# Reworking a Minibinder Against a Putative Restriction Endonuclease Domain

The target is a bacterial protein annotated as a putative restriction endonuclease domain-containing protein.

Target sequence: MNQPAIQDATYEDLLQVPDHLVAEIIHGQLVTHPRPAPRHAHARSSLGDELVSPFDKGRGGPGGWWILDEPELHLGAGVLLPDLAGWCRERLPRLPETAWFELAPDWVCEVRSASTARVDRMEKLPIYAAAGVRHAWLIDPDLRTLEAFENHDGRWLLWAAQENDNPVQLPPFDAISFPLDALWAD

Starting minibinder: MKKLIIETQMTVEDKDGEIKKVTVVYDEDTDEFTIIDEDSGIDDKTAEYLFKKSLKRKGFNPVKIDEDDDSDDYEIIKAEIFLEITN

Predicted structure:
């Protein structure tokens, strides 16, 4: 079999992936990886705890966002599952009835692991930029870092890189501040 | 294969207080630097050093600091760091 004859993966192909794997369609390729390790899942949950109350619920902050865990995004032909994503409610007044979103979020966050770090940076970031996502955070629980990027005409401007226990007060959620070490399990 | 390109657009001040602009483009795959501001008067080695310093200040250190151009002839006043992925 010759690679030029390989057809792009479809959403139907994704639906056949075993439930213990996470599946995405990136540049026409079906990409699978294991579910995240507990340390990575904890960082994701902890960030949600910091952001949902002030931005989704308007408790201690301005509200005006939907902040979702692992939303399924259909961006062009791609099917992506960021660890977290947010939409301004002005752009998305109601959640869709479908199990997925076709409207690109305003913010995405990827919690990296060794197995996914290059894919997040090299493959997913360009797709998010092309889809018009304005803000991206990359979090590494092993290195204890957060890198925040802003989309400038399809290019990612590095806004800030924080580490360890640095205070985080970064776009688009700079109405609050939280210590970065709130995300680490140890 | 996709390649990570890092571009730093810098405004620097020399010892005489003169403001200069230099842009350095780094290709992570080839480990090559390209200096895009021809008239700054900043030599290539100094521009590469300033590029690495700008990344280090942000905690973004994909490139090894390997040369001791230890004269601080320039102070970085502003640096904007862009990531671009190309084929």

No laboratory measurement supports what follows: the structures and the binding outcomes alike are computed predictions.

## Trial 1: F82V

Phe82 sits on the binder's fourth strand. In the starting design, which was the first incumbent, its aromatic ring lay against the target's Arg155 and Leu157. This replacement kept the position hydrophobic but swapped the ring for valine's short, branched side chain.

Predicted affinity was much lower, and the incumbent stayed in place. The model could not settle on a trustworthy placement for the variant, so no new contacts can be described. The likely reason is size: valine is too small to cover the surface that phenylalanine had covered.

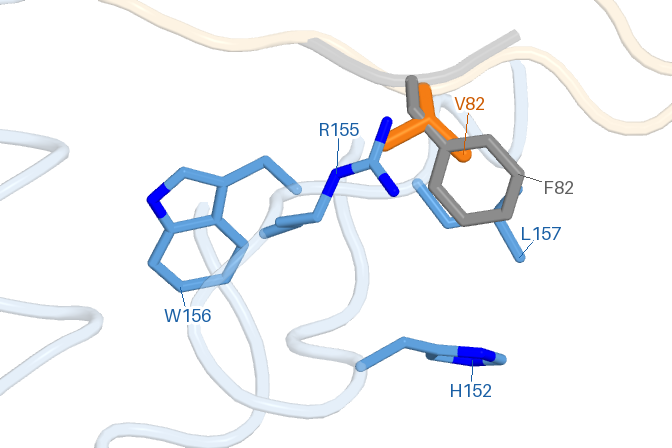
Close-up of F82V, with the old side chain in gray, the new one in orange and the target's His152, Arg155, Trp156 and Leu157 in blue. Dashes in these pictures mark polar contacts in a single prediction; some don't hold up in repeat predictions, and the text doesn't count them.

## Trial 2: K2A/E80Q/L83A

Three replacements were made together. Lys2, in a loop near the start of the binder, rested against the target's His27 and Glu123. Glu80, on strand 4, lay against Leu157. Leu83, on the same strand, touched Phe149 with its side chain, while its backbone hydrogen-bonded to the backbone of Trp156.

The combination was expected to reduce affinity greatly, so it was set aside. Again the predicted complex was too uncertain to read contacts from. All three changes removed either charge or bulk from the interface, which may be why the set failed, but the trial cannot say which one mattered most.

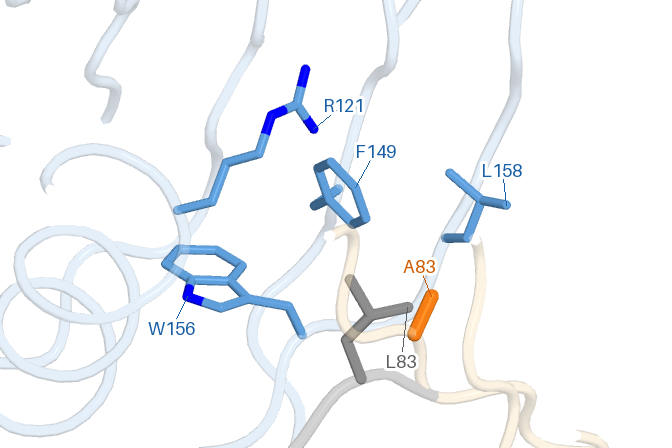
Close-up of L83A, with the target's Arg121, Phe149, Trp156 and Leu158.

## Trial 3: K2S/V22F/K58F

Lys2 was changed again, this time to serine. Val22, on strand 2, had no steady contact with the target and became phenylalanine. Lys58, on the binder's helix, lay along the target's Leu158, and its side chain hydrogen-bonded to the backbone of Trp159; it too became phenylalanine.

The predicted effect was negative, and the incumbent held. Ser2 had no lasting contact, and Phe22 was as detached from the target as Val22 had been. Phe58 met Leu158 and Ala161. Elsewhere, the binder's Glu84 came to rest on Arg155, while Phe60 lost its contact with Glu147. One plausible factor is the loss of two lysines, and with them two positive charges, but the trial does not separate the three changes.

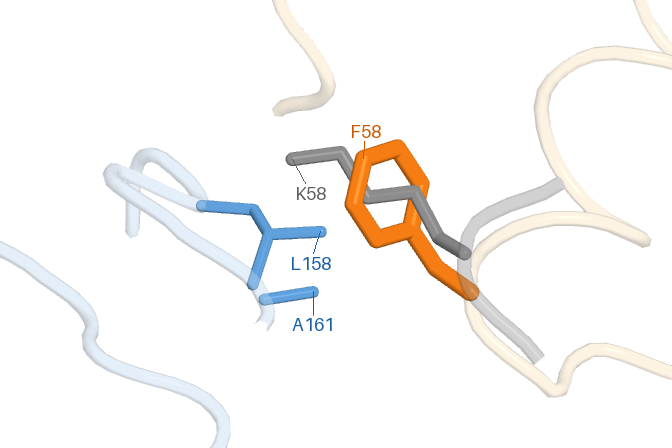
Close-up of K58F, with the old binder laid onto the new pose and the target's Leu158 and Ala161 shown.

## Trial 4: E80L

Glu80, beside the target's Leu157, was replaced alone, by leucine. The change traded a negatively charged side chain for a hydrophobic one of moderate size.

This was predicted to be very harmful, and the incumbent was kept. No dependable pose emerged. The listed contact does not explain the result, since a leucine might have been expected to sit comfortably beside Leu157. The loss of negative charge is a possible cause, but no more than that.

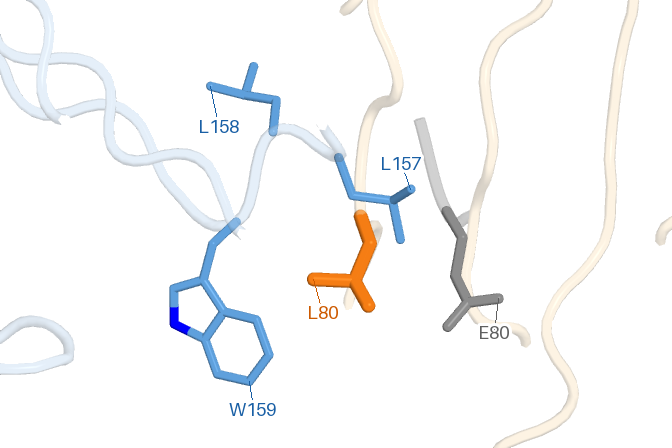
Close-up of E80L, with the target's Leu157, Leu158 and Trp159.

## Trial 5: K58F

Here the helix replacement from trial 3 was tested by itself. As before, Lys58 started out against Leu158, with its side chain hydrogen-bonded to the backbone of Trp159.

Predicted affinity was lower, so the incumbent went unchanged. Phe58 still touched Leu158, and the binder's Lys2 gained a hydrogen bond to His27, yet neither made up the difference. Phenylalanine's side chain cannot form the hydrogen bond that lysine's had made, which probably accounts for at least part of the loss.

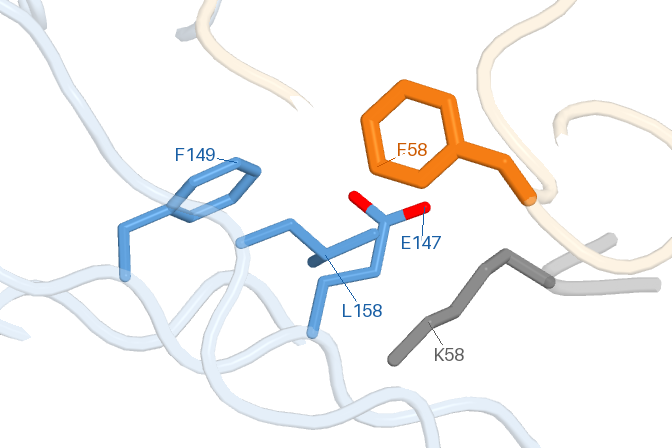
Close-up of K58F, with the old binder laid onto the new pose and the target's Glu147, Phe149 and Leu158 shown.

## Trial 6: P62R

Pro62 lies in the loop after the helix and had no steady contact with the target. Arginine put a long, positively charged side chain in its place.

The replacement was expected to enhance affinity, and P62R became part of the new incumbent. Arg62 now lay against the target's Leu143. Two loop residues of the binder also gained partners: Asp29 formed a salt bridge with Arg118, and Asn61 a hydrogen bond to Glu163. The likely benefit is reach, as arginine is long enough to touch a surface that proline had left alone.

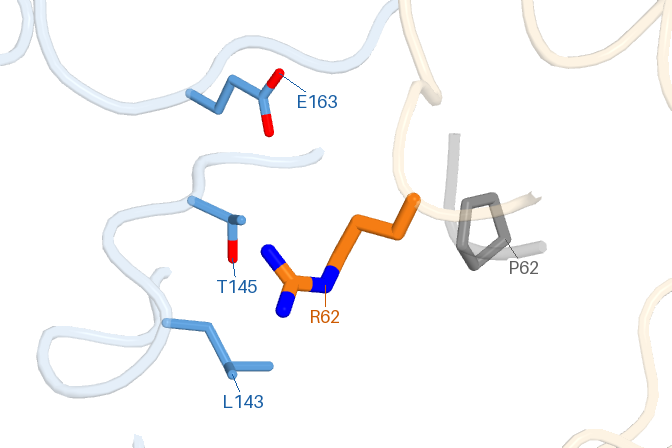
Close-up of P62R, with the old binder laid onto the new pose and the target's Leu143, Thr145 and Glu163 shown.

## Trial 7: K2N

In the new incumbent, Lys2 formed a salt bridge with the target's Glu123. Asparagine is polar but shorter, and it carries no charge.

The variant was predicted to bind less well, and Lys2 was retained. Asn2 made only slight contact with Arg118 and Met122, and the binder's Arg62 ended up near Arg121, a residue of the same charge. The simplest explanation is that an uncharged side chain cannot replace lysine's salt bridge with Glu123.

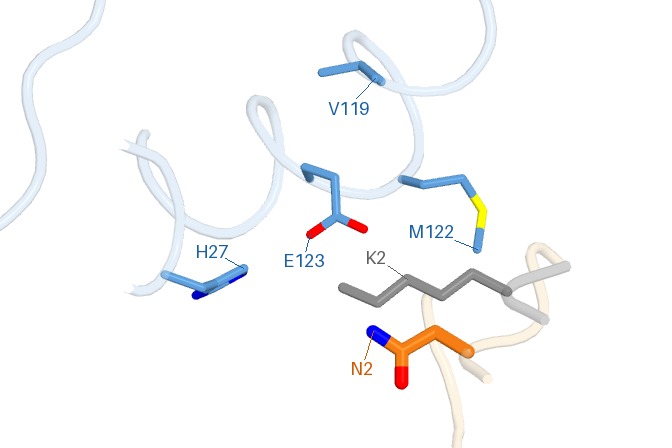
Close-up of K2N, with the target's His27, Val119, Met122 and Glu123.

## Trial 8: E28L

Glu28 sits in a loop, next to the Asp29 that had paired with Arg118, but had no steady contact of its own. Leucine replaced its negative charge with a hydrophobic side chain.

The predicted effect was positive, and E28L joined P62R in the incumbent. Leu28 made no steady contact either, so the interface offers no explanation for the gain.

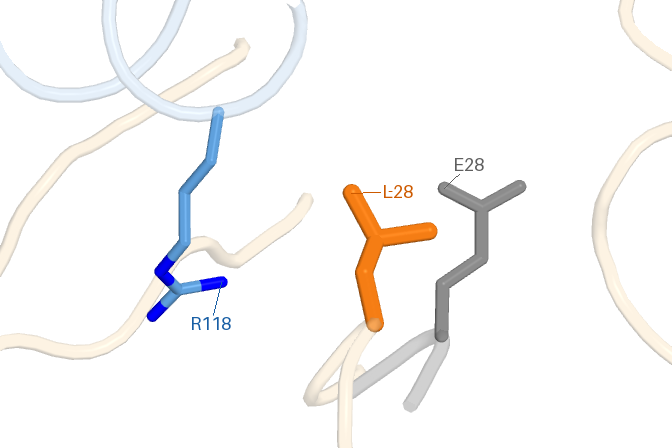
Close-up of E28L, with the target's Arg118.

## Trial 9: D70F

Asp70, in another binder loop, was away from the target. The replacement exchanged a small acidic side chain for a large aromatic one.

It was predicted to be harmless, with affinity about the same, and it was not carried forward. Phe70 found no steady contact with the target, which fits the lack of any real change.

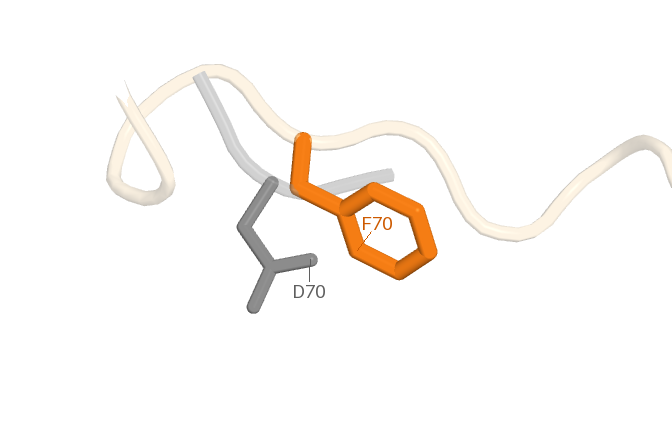
Close-up of D70F, with no target residue close enough to be drawn.

## Trial 10: K3Q/F82P/L83H

This set covered three strand positions. Lys3, on strand 1, only grazed Met122. Phe82 lay against His152, Arg155 and Leu157. Leu83 touched Phe149 and kept its backbone hydrogen bond with Trp156.

Predicted affinity fell sharply, leaving the incumbent as it was. The variant had no reliable pose. Proline is a plausible culprit, because it lacks phenylalanine's ring and fits poorly within a strand, but the other two changes cannot be cleared.

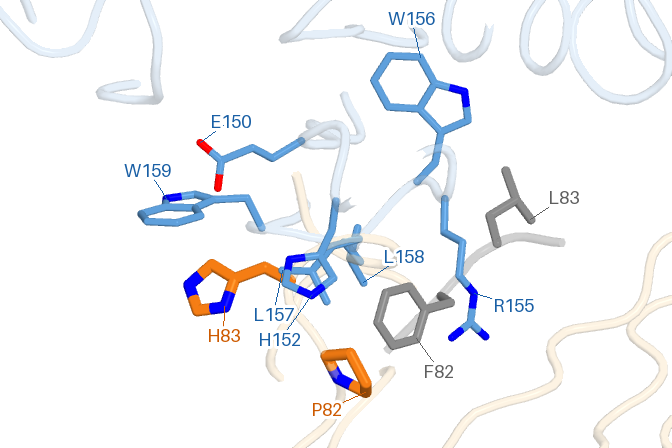
Close-up of F82P and L83H, with the variant laid onto the earlier design's pose and the target's Glu150, His152, Arg155, Trp156, Leu157, Leu158 and Trp159 shown.

## Trial 11: L4N/E7P/G59A

Leu4, on strand 1, lay against the target's Arg121 and Met122. Glu7, farther along that strand, formed a salt bridge with Arg155. Gly59, in the loop after the helix, brushed Ala161.

Together, these replacements were predicted to be severely harmful, and none was kept. The model gave no pose worth interpreting. Proline at position 7 removed the charge needed for the salt bridge with Arg155, a likely contributor, though the trial does not isolate it.

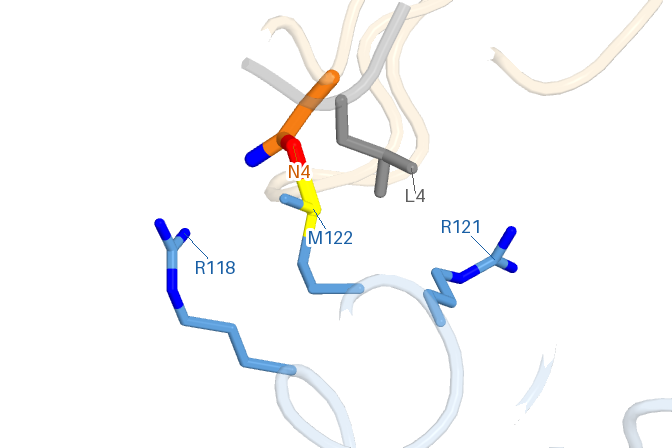
Close-up of L4N, with the target's Arg118, Arg121 and Met122.

## Trial 12: F60Y/V63L/L83F

Phe60, in the loop after the helix, touched the target's Glu147, Leu158 and Ala161. Val63, nearby, had no steady contact. Leu83 still lay against Phe149, with its backbone bonded to that of Trp156.

The set was expected to improve affinity, and all three replacements entered the incumbent. Tyr60 kept Glu147 and Ala161 but not Leu158, and Leu63 remained without steady contact. Phe83 held on to Phe149 and the backbone bond, and added Leu158. The larger aromatic side chain at position 83 may have helped by covering more hydrophobic surface, but the gain belongs to the set.

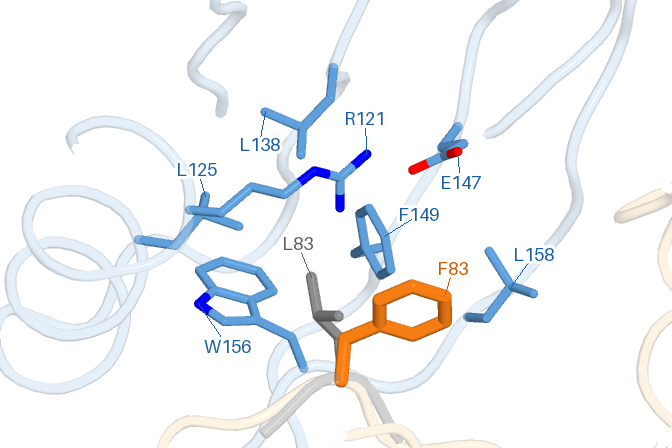
Close-up of L83F, with the target's Arg121, Leu125, Leu138, Glu147, Phe149, Trp156 and Leu158.

## Trial 13: F82G

Phe82, still against Arg155 and Leu157, was replaced by glycine, which has no side chain beyond a hydrogen.

Affinity was predicted to drop, and Phe82 stayed. Gly82 made only faint contact with Arg155, Trp156 and Leu157, although the binder's Tyr60 picked up Leu158. The missing aromatic bulk is the likely reason.

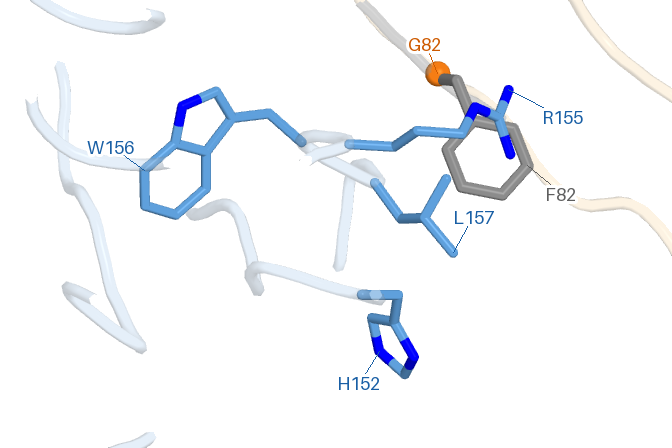
Close-up of F82G, with the target's His152, Arg155, Trp156 and Leu157.

## Trial 14: D37N

Asp37, in a loop without steady target contact, became asparagine, a side chain of similar size without the charge.

No meaningful change in affinity was predicted, and the incumbent was left alone. Asn37 was equally detached, so losing a charge there probably had little bearing on the interface.

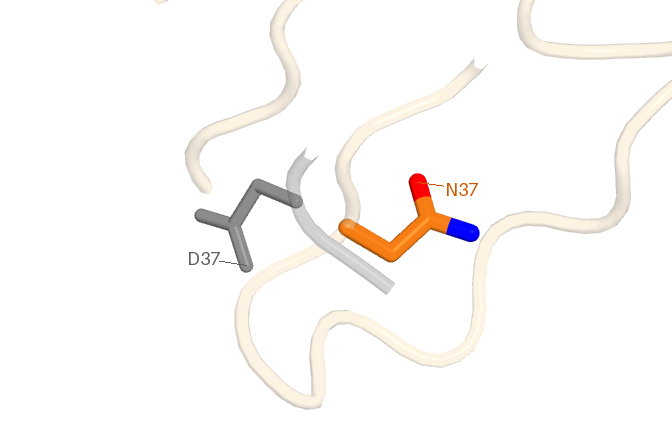
Close-up of D37N, with no target residue close enough to be drawn.

## Trial 15: L4N

The strand 1 replacement from trial 11 was now made alone. Leu4 again began against Arg121 and Met122.

It was predicted to be roughly neutral, and Leu4 was kept. Asn4 stayed against Met122 but lost Arg121. The retained contact may explain why a polar side chain was tolerated.

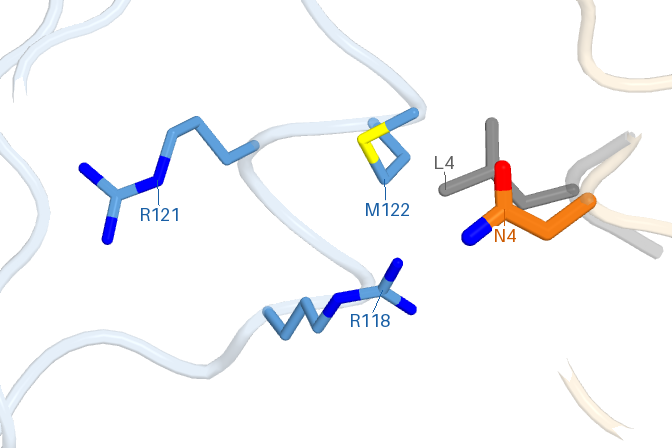
Close-up of L4N, with the target's Arg118, Arg121 and Met122.

## The final design

The best design was the incumbent formed in trial 12, carrying E28L/F60Y/P62R/V63L/L83F. Its predicted affinity was much higher than that of the starting design.

Final minibinder: MKKLIIETQMTVEDKDGEIKKVTVVYDLDTDEFTIIDEDSGIDDKTAEYLFKKSLKRKGYNRLKIDEDDDSDDYEIIKAEIFFEITN

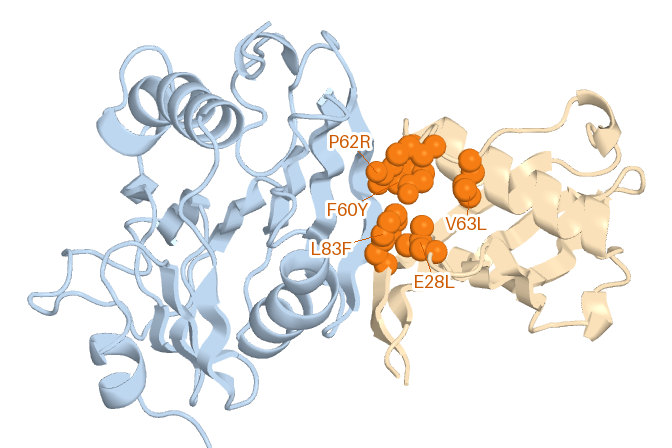
The whole final complex, with the target in pale blue, the binder in pale orange and the side chains that differ from the start as orange spheres.

## What this target wants from a binder

The predictions favor a fourth strand that pairs with the target's backbone at Trp156 and Leu158 and presents large aromatic side chains. Position 82 is the clearest case: phenylalanine lies against Arg155 and Leu157, and valine and glycine each did worse alone. Position 83 seems to suit a hydrophobic side chain facing Phe149, perhaps an aromatic one, though its replacements were only tested in company. Glutamate is the safer choice at position 80, for reasons the contacts leave open.

Charge matters around this core. Lysine is favored at position 2, opposite Glu123, and at position 58, where phenylalanine did worse. Glu7 and Glu84 both pair with Arg155 and look worth keeping, although Glu7 was only changed within a set and Glu84 never was. Arginine at position 62 helped by reaching Leu143, and in the final model it also pairs with Glu147.

Position 4 is more forgiving, accepting leucine or asparagine. Away from the interface, changes at positions 37 and 70 did little, yet E28L helped without touching the target, so distance alone does not make a position irrelevant. The main things to avoid are shrinking Phe82, removing the charge from Lys2 and replacing Glu80 with leucine; proline within the contacting strands is also a poor bet, though it was only tried alongside other changes.